# Substitutions in a nanobody directed at a Micrococcales DUF2750 protein

Target, a DUF2750 domain-containing protein from Micrococcales (possibly one domain of it): MRTSAAHAAAFYRDALALGSVWGVADSGGLPTVTPVDGTPAMPFWSTRGRAARVLAAASTFAGFEPVESPLGEWRTRWLPGLAGDGIHVGLNWSGPHAQGYDLPPADVERNLAAREAVTRGN

Starting nanobody (VHH): EVQLVESGGGLVQPGRSLTLSCAASGFTISGKAMGWYRQAPGKQRELVAAINDVRADEADSVKGRFTISRDNAKNSIYLQMNSLRPEDTALYYCARDRLYNGKFYVVWGQGTQVTVSS

The two are predicted to dock like this:
């Protein structure tokens, strides 16, 4: 639980610093993972290395490759698209079971904007 | 039926400005991602700018010169193009982005031609 929170916090910091968000994709697009009693989520990573480590560790993503999206485009196109489909954002999932925090796209945008404002003020 | 109608293109000299407009009908743009794309002859269509209810994002190649905006009451989006250059010559398309099954499906307008030439 604390590890997932640290990974989620790193998502916002690193995405803003690096200007990119990474997903994983195959010929069918980016995956949505639906837990039995949970909300569907699409995982994203703040660095290519984080995505690659989960691809190497989690069999769920066999056959997928990392794909990069510029942060501005991701916030403007992907977040509203996920919101429209009722899909949460998986933030820096890790480990062999690809686990982590999932948040509604609106909350992710709010957290990015808040961190951006603090960075600019500093 | 869904329609996107672009207007405002034309022939202009380098350094001048144009405003493109796109009127949407058959759906409400509020809550949707909308965008402007362009295609020069022999090139692939590329994203120029995108906008949603909370933010706008212009491509690096036009950042600082082009500005996307929206007016939900008029169900329209706009592209203000300043400091136009010959390389901006292209057919400009209004588009609605729809995400489905991890892929974008884009609804296109007919396009409006922008030609920047001496």
């Amino acid at each position: 639980m604390r590890t997932s929170a640290a990974h989620a916090a790193a998502f916002y910091r690193d995405a803003l610093a690096l200007g990119s968000v990474w997903g994983v994709a195959d010929s069918g697009g980016l995956p949505t993972v639906t837990p039995v009693d949970g909300t569907p989520a699409m995982p994203f990573w703040s660095t290519r290395g984080r995505a690659a480590r989960v691809l190497a560790a989690a069999s769920t993503f066999a056959g997928f490759e990392p794909v990069e999206s510029p942060l501005g485009e991701w916030r403007t196109r992907w977040l509203p698209g996920l919101a429209g489909d009722g899909i949460h954002v998986g933030l820096n999932w890790s480990g062999p079971h690809a686990q982590g925090y999932d948040l509604p796209p609106a909350d992710v945008e709010r957290n990015l904007a808040a961190r951006e404002a603090v960075t600019r003020g500093n | 039926e869904v329609q996107l109608v672009e207007s405002g293109g034309g022939l202009v000299q380098p350094g001048r400005s144009l405003t493109l407009s796109c009127a949407a009908s058959g759906f409400t743009i509020s809550g949707k991602a909308m965008g402007w794309y362009r295609q020069a002859p022999g090139k692939q269509r590329e994203l120029v700018a995108a906008i949603n209810d909370v933010r706008a994002d212009e491509a690096d190649s036009v950042k600082g010169r082009f500005t996307i905006s929206r007016d939900n009451a008029k169900n329209s989006i706009y592209l203000q193009m300043n400091s136009l250059r010959p390389e901006d010559t292209a057919l400009y398309y209004c588009a609605r982005d729809r995400l489905y099954n991890g892929k974008f499906y884009v609804v296109w307008g007919q396009g409006t031609q922008v030609t920047v030439s001496s």

The site centred on a helical stretch of the target running from G72 to D85, next to a loop carrying G28 and L30. In the starting model, the nanobody's CDR2 lay around target R75 and T76, while CDR3 covered W78, G81 and L82 and reached the loop. Between them, target R77 formed a hydrogen bond with binder Y37 and a salt bridge with binder D97.

All structures and effects on binding described here were computed by structure prediction, and none was measured. Residues are numbered sequentially along each chain, without an antibody numbering scheme. Each candidate was made from, and compared with, the best design up to that point, called the incumbent.

## 1. F104A

The F104A candidate was predicted to bind far worse than the starting design. The CDR3 phenylalanine had rested against target R77 and W78, and with alanine in its place the nanobody could not be positioned reliably. An aromatic ring can cover both a tryptophan and the aliphatic stem of an arginine, and a methyl group probably left that surface bare. F104 was retained.

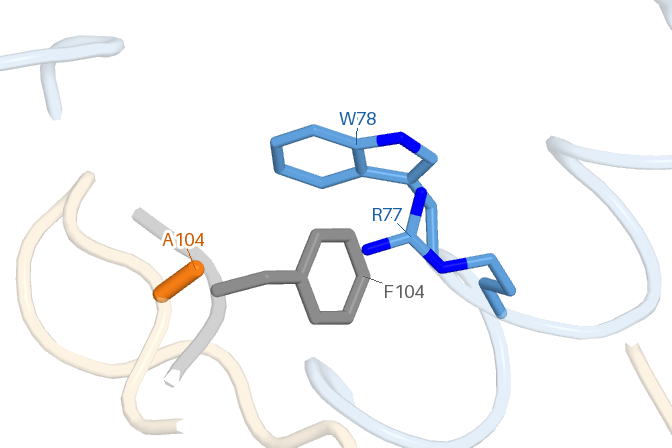
F104A beside target R77 and W78, with the old side chain in gray, the new one in orange and target residues in blue. Each close-up shows one of several predicted models, with close polar atoms joined by dashes; only those that persist from model to model count as bonds in the text.

## 2. N52H

Predicted binding was much worse with N52H, and the substitution was dropped. In CDR2, N52 had hydrogen-bonded to the backbone of target R75 and T76 while lying against T76 and P80. The histidine candidate gave no dependable complex. Hydrogen bonds to a helix backbone demand precise geometry, which the bulkier imidazole may have been unable to match.

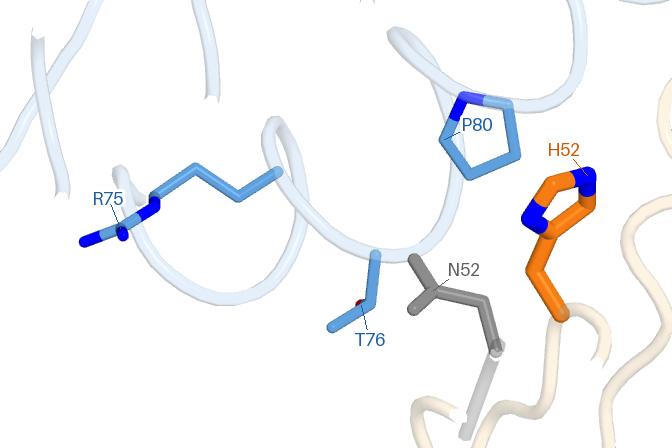
N52H with target R75, T76 and P80.

## 3. G102V

With G102V, the nanobody was predicted to bind worse, so the glycine stayed. The backbone of this CDR3 residue had formed a hydrogen bond with the backbone of target L30, whereas the variant's placement was uncertain. Glycine permits close approach and unusual backbone angles, and a branched valine plausibly interfered with one or both.

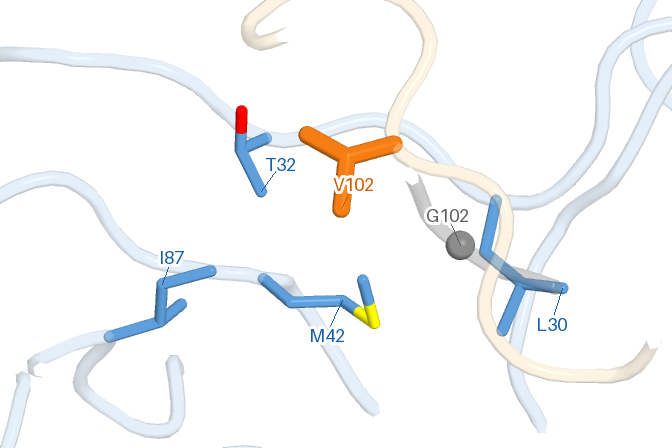
G102V among target L30, T32, M42 and I87.

## 4. A50Q

A50Q gave a candidate predicted to bind far worse, and it was set aside. The methyl group of A50, in CDR2, had sat directly against target T76. No reliable arrangement emerged with glutamine, suggesting that the space against the helix was too tight for a longer, polar side chain.

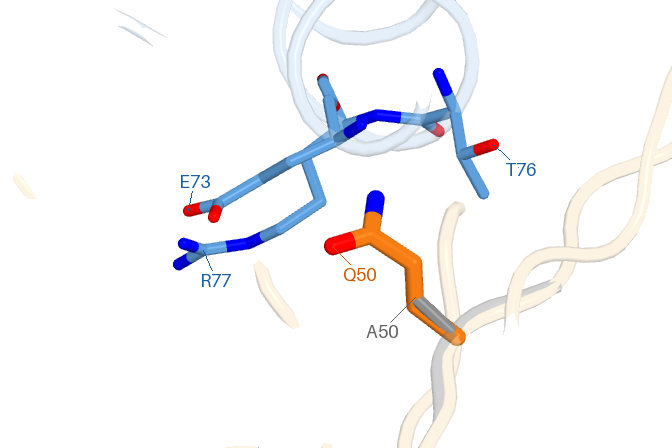
A50Q laid onto the incumbent's pose, with target E73, T76 and R77.

## 5. N101H

The N101H candidate was predicted to bind about as well as the incumbent and did not replace it. Asparagine and histidine alike only grazed target G28 from this CDR3 position. The side chain appeared to contribute little to the interface, which would explain why another polar residue was tolerated.

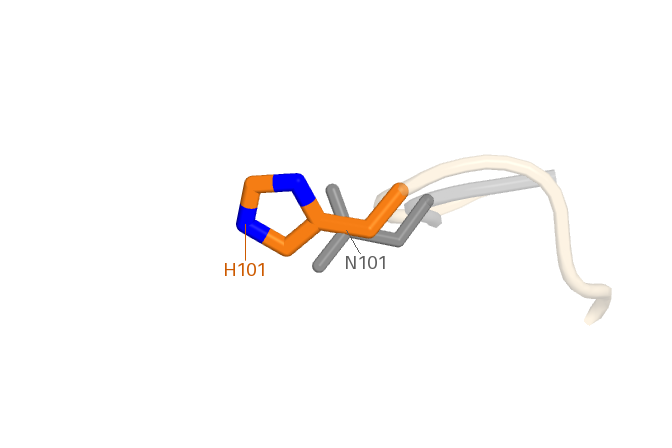
N101H, with no target residue near enough to be drawn.

## 6. R55E

The charge reversal R55E made predicted binding far worse and was rejected. R55, in CDR2, had lain against target R75 and T76 and hydrogen-bonded to T76, despite the nearby positive charge of R75. Glutamate might have seemed a natural partner for that arginine, yet the variant had no well-defined binding mode. The packing and hydrogen bonding of binder R55 apparently outweighed any repulsion, and target E109 may also have disfavored an acid nearby.

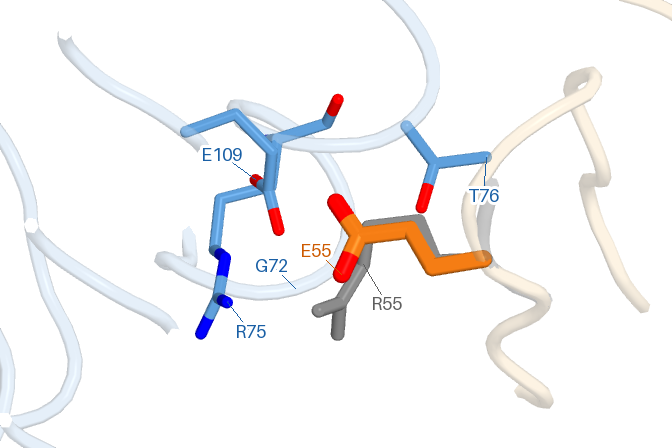
R55E superimposed on the incumbent's pose, with target G72, R75, T76 and E109.

## 7. R55I

The nanobody carrying R55I was predicted to bind worse, and arginine was kept. The model gave no trustworthy picture of what replaced the arginine's contacts with target R75 and T76. Isoleucine offers nonpolar surface but lacks arginine's reach and hydrogen-bond donors. The loss was smaller than with glutamate, consistent with a negative charge imposing a further cost.

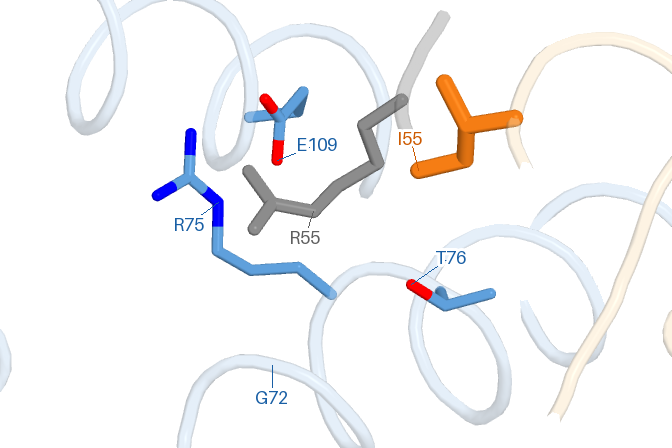
R55I near target G72, R75, T76 and E109.

## 8. L99G

L99G led to far worse predicted binding and was not carried forward. The CDR3 leucine had nestled against target W78, G81 and L82, and without it the complex was poorly defined. A helical glycine such as target G81 leaves a shallow hollow that a nonpolar side chain can fill. Removing the leucine probably emptied that hollow and may also have loosened CDR3.

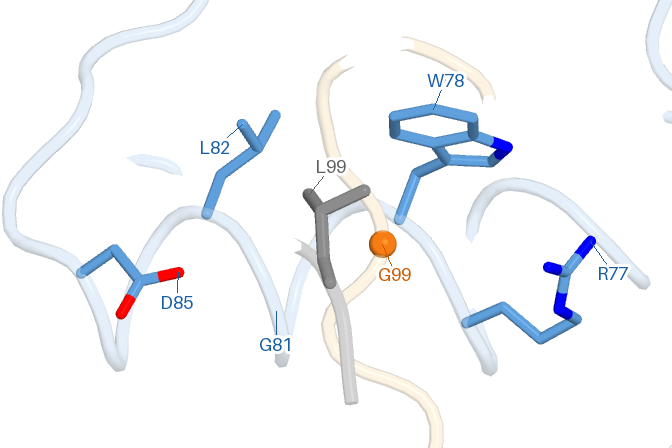
L99G facing target R77, W78, G81, L82 and D85.

## 9. F104T

The F104T candidate was predicted to bind much worse, leaving the incumbent unchanged. Where phenylalanine had covered target R77 and W78, threonine supported no convincing placement. Together with the alanine result, this suggested that a short side chain could not span the patch.

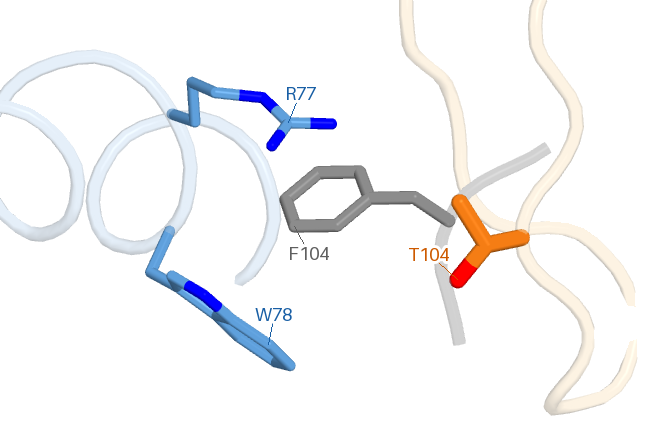
F104T overlaid on the incumbent's pose, with target R77 and W78.

## 10. I51Q

Binding was predicted to be worse with I51Q, which was discarded. I51, in CDR2, had only brushed target T76, so its contacts did not explain the loss or the variant's uncertain docking. This isoleucine usually points into the body of a nanobody, and a polar replacement may have unsettled the neighboring binder residues A50 and N52.

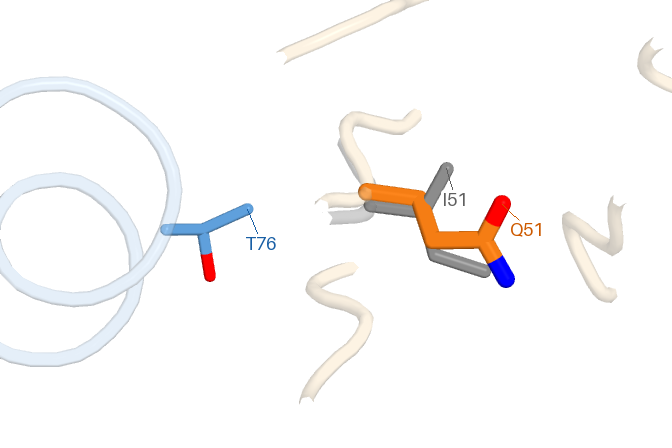
I51Q with target T76.

## 11. D57Y

The D57Y candidate was predicted to bind better and became the incumbent. The CDR2 aspartate had touched only target G72, whereas tyrosine spread across P70, G72, E73 and T76. The ring probably helped by covering the start of the helix, and removing a negative charge near target E73 may have contributed.

The gain came despite losses elsewhere in CDR2. Binder N52 gave up its hydrogen bond to the target R75 backbone and its packing against T76, and binder R55 lost its hydrogen bond to T76.

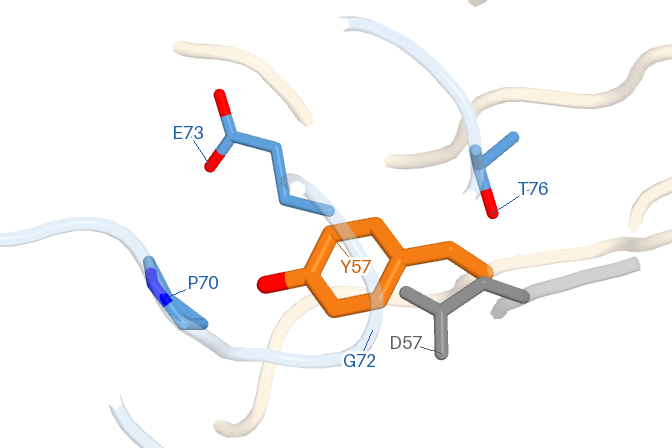
D57Y with target P70, G72, E73 and T76.

## 12. F104W

Added to D57Y, F104W produced a nanobody predicted to bind better, and both substitutions were carried forward. Tryptophan lay against target R77 and W78, as phenylalanine had. Nearby in CDR3, the backbones of N101 and G102 gained hydrogen bonds to target D85, while binder K103 lost contact with target G28. The benefit could have come from the broader ring, the altered seating of the loop, or both.

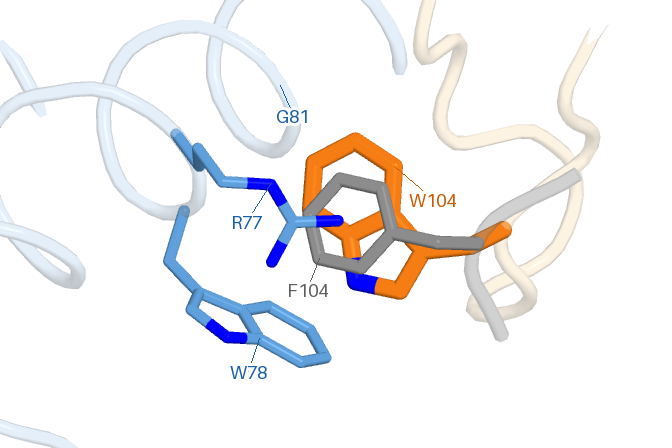
F104W against target R77, W78 and G81.

## 13. G102E

With G102E, predicted binding became far worse, and the incumbent stood. Glycine had formed a backbone hydrogen bond to target D85. Glutamate instead hydrogen-bonded to target T32, including its backbone, and pressed against T32 and M42. These new contacts evidently did not compensate, perhaps because the loop lost its link to D85 and brought an acid close to it. As valine had also scored poorly in the starting design, the position seemed best suited to glycine.

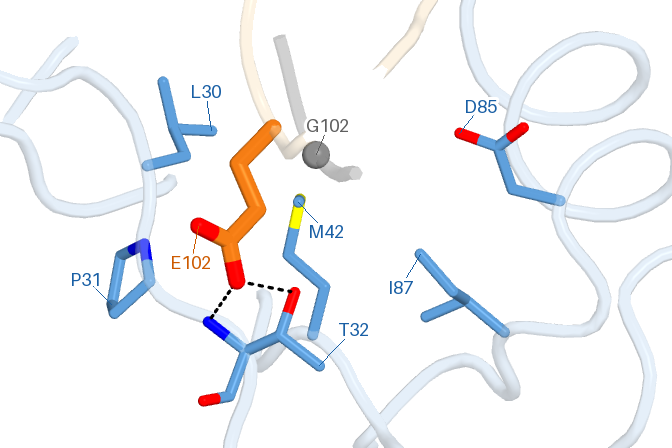
G102E among target L30, P31, T32, M42, D85 and I87.

## 14. W104M

W104M left predicted binding essentially unchanged, and tryptophan was retained. Methionine kept the contacts with target R77 and W78. Binder N101 and G102 lost their hydrogen bonds to target D85, and binder Y57 no longer reached target P70. In exchange, binder G102 paired with the backbone of target L30, and binder N52 bonded to the backbone of target R75 and touched P80.

An aromatic ring was therefore apparently not essential at position 104. Across all the residues tried there, the likely requirement was a large, mostly nonpolar side chain.

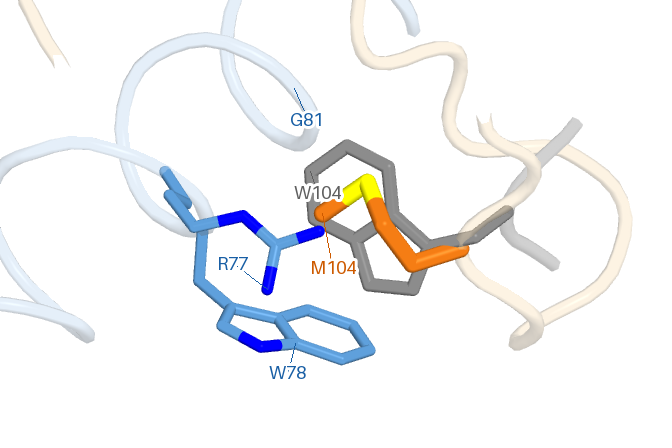
W104M beside target R77, W78 and G81.

## 15. N101P

The N101P candidate was predicted to bind far worse and was not adopted. In the incumbent, the backbone of this CDR3 residue had hydrogen-bonded to target D85, but with proline the nanobody found no reliable position. Proline lacks an amide hydrogen and restricts backbone angles, so it may have broken that bond or distorted the loop. Given the earlier tolerance of histidine, the backbone seemed to matter more here than the side chain.

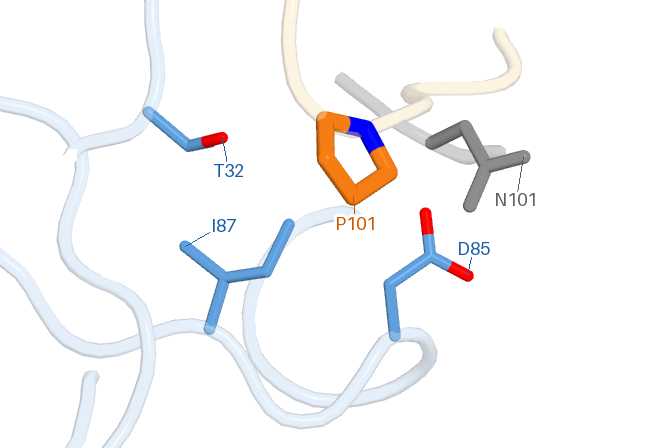
N101P near target T32, D85 and I87.

## 16. A33I

With A33I, the nanobody was predicted to bind far better, and it became the incumbent. A33, in CDR1, had touched target P80 in the starting design but made no consistent contact once D57Y and F104W were present. Isoleucine reached both R77 and P80 of the target. It probably filled a gap beside the proline ring and the arginine stem, burying nonpolar surface near the middle of the site.

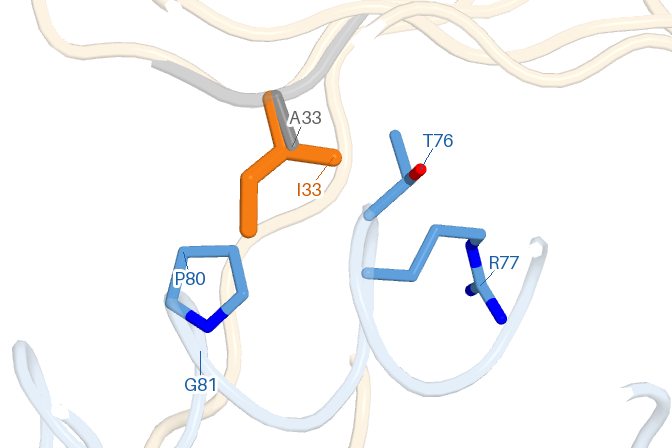
A33I with target T76, R77, P80 and G81.

## Final design and preferences of the site

The best design overall carried A33I+D57Y+F104W and was predicted to bind far better than the start, with a confidently modelled interface.

Final sequence: EVQLVESGGGLVQPGRSLTLSCAASGFTISGKIMGWYRQAPGKQRELVAAINDVRAYEADSVKGRFTISRDNAKNSIYLQMNSLRPEDTALYYCARDRLYNGKWYVVWGQGTQVTVSS

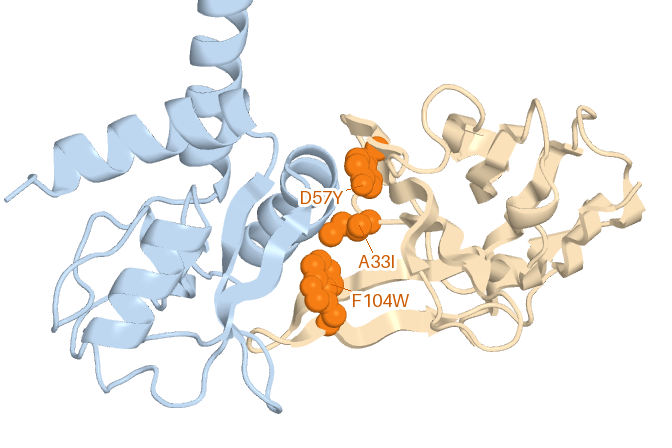
The final complex, with the target in pale blue, the binder in pale orange and the side chains that differ from the start as orange spheres.

The predictions favored broad nonpolar coverage of the target's helical stretch. This meant a branched aliphatic residue at binder position 33 against target R77 and P80, and tyrosine at 57 across P70, G72, E73 and T76. In CDR3, they favored leucine at 99 over target W78, G81, L82 and D85, and a large hydrophobic residue at 104 against R77 and W78, where tryptophan and methionine performed similarly.

Polar contacts accompanied this packing. The predictions favored asparagine at binder position 52, bonded to the target T76 backbone, and arginine at 55, which formed a salt bridge with target E109 in the final model. They also favored a CDR3 turn whose backbone could reach target D85 or L30, with glycine at 102. Binder Y37 and D97 engaged target R77, and binder L47 lay against target E73, but these positions were never varied.

The changes to avoid, according to the predictions, were short side chains at binder positions 99 and 104, glutamine at 50 or 51, histidine at 52, glutamate or isoleucine at 55, proline at 101, and valine or glutamate at 102. Added bulk was favored where it could extend packing along the helix, and disfavored where the nanobody already fitted closely or relied on backbone hydrogen bonds.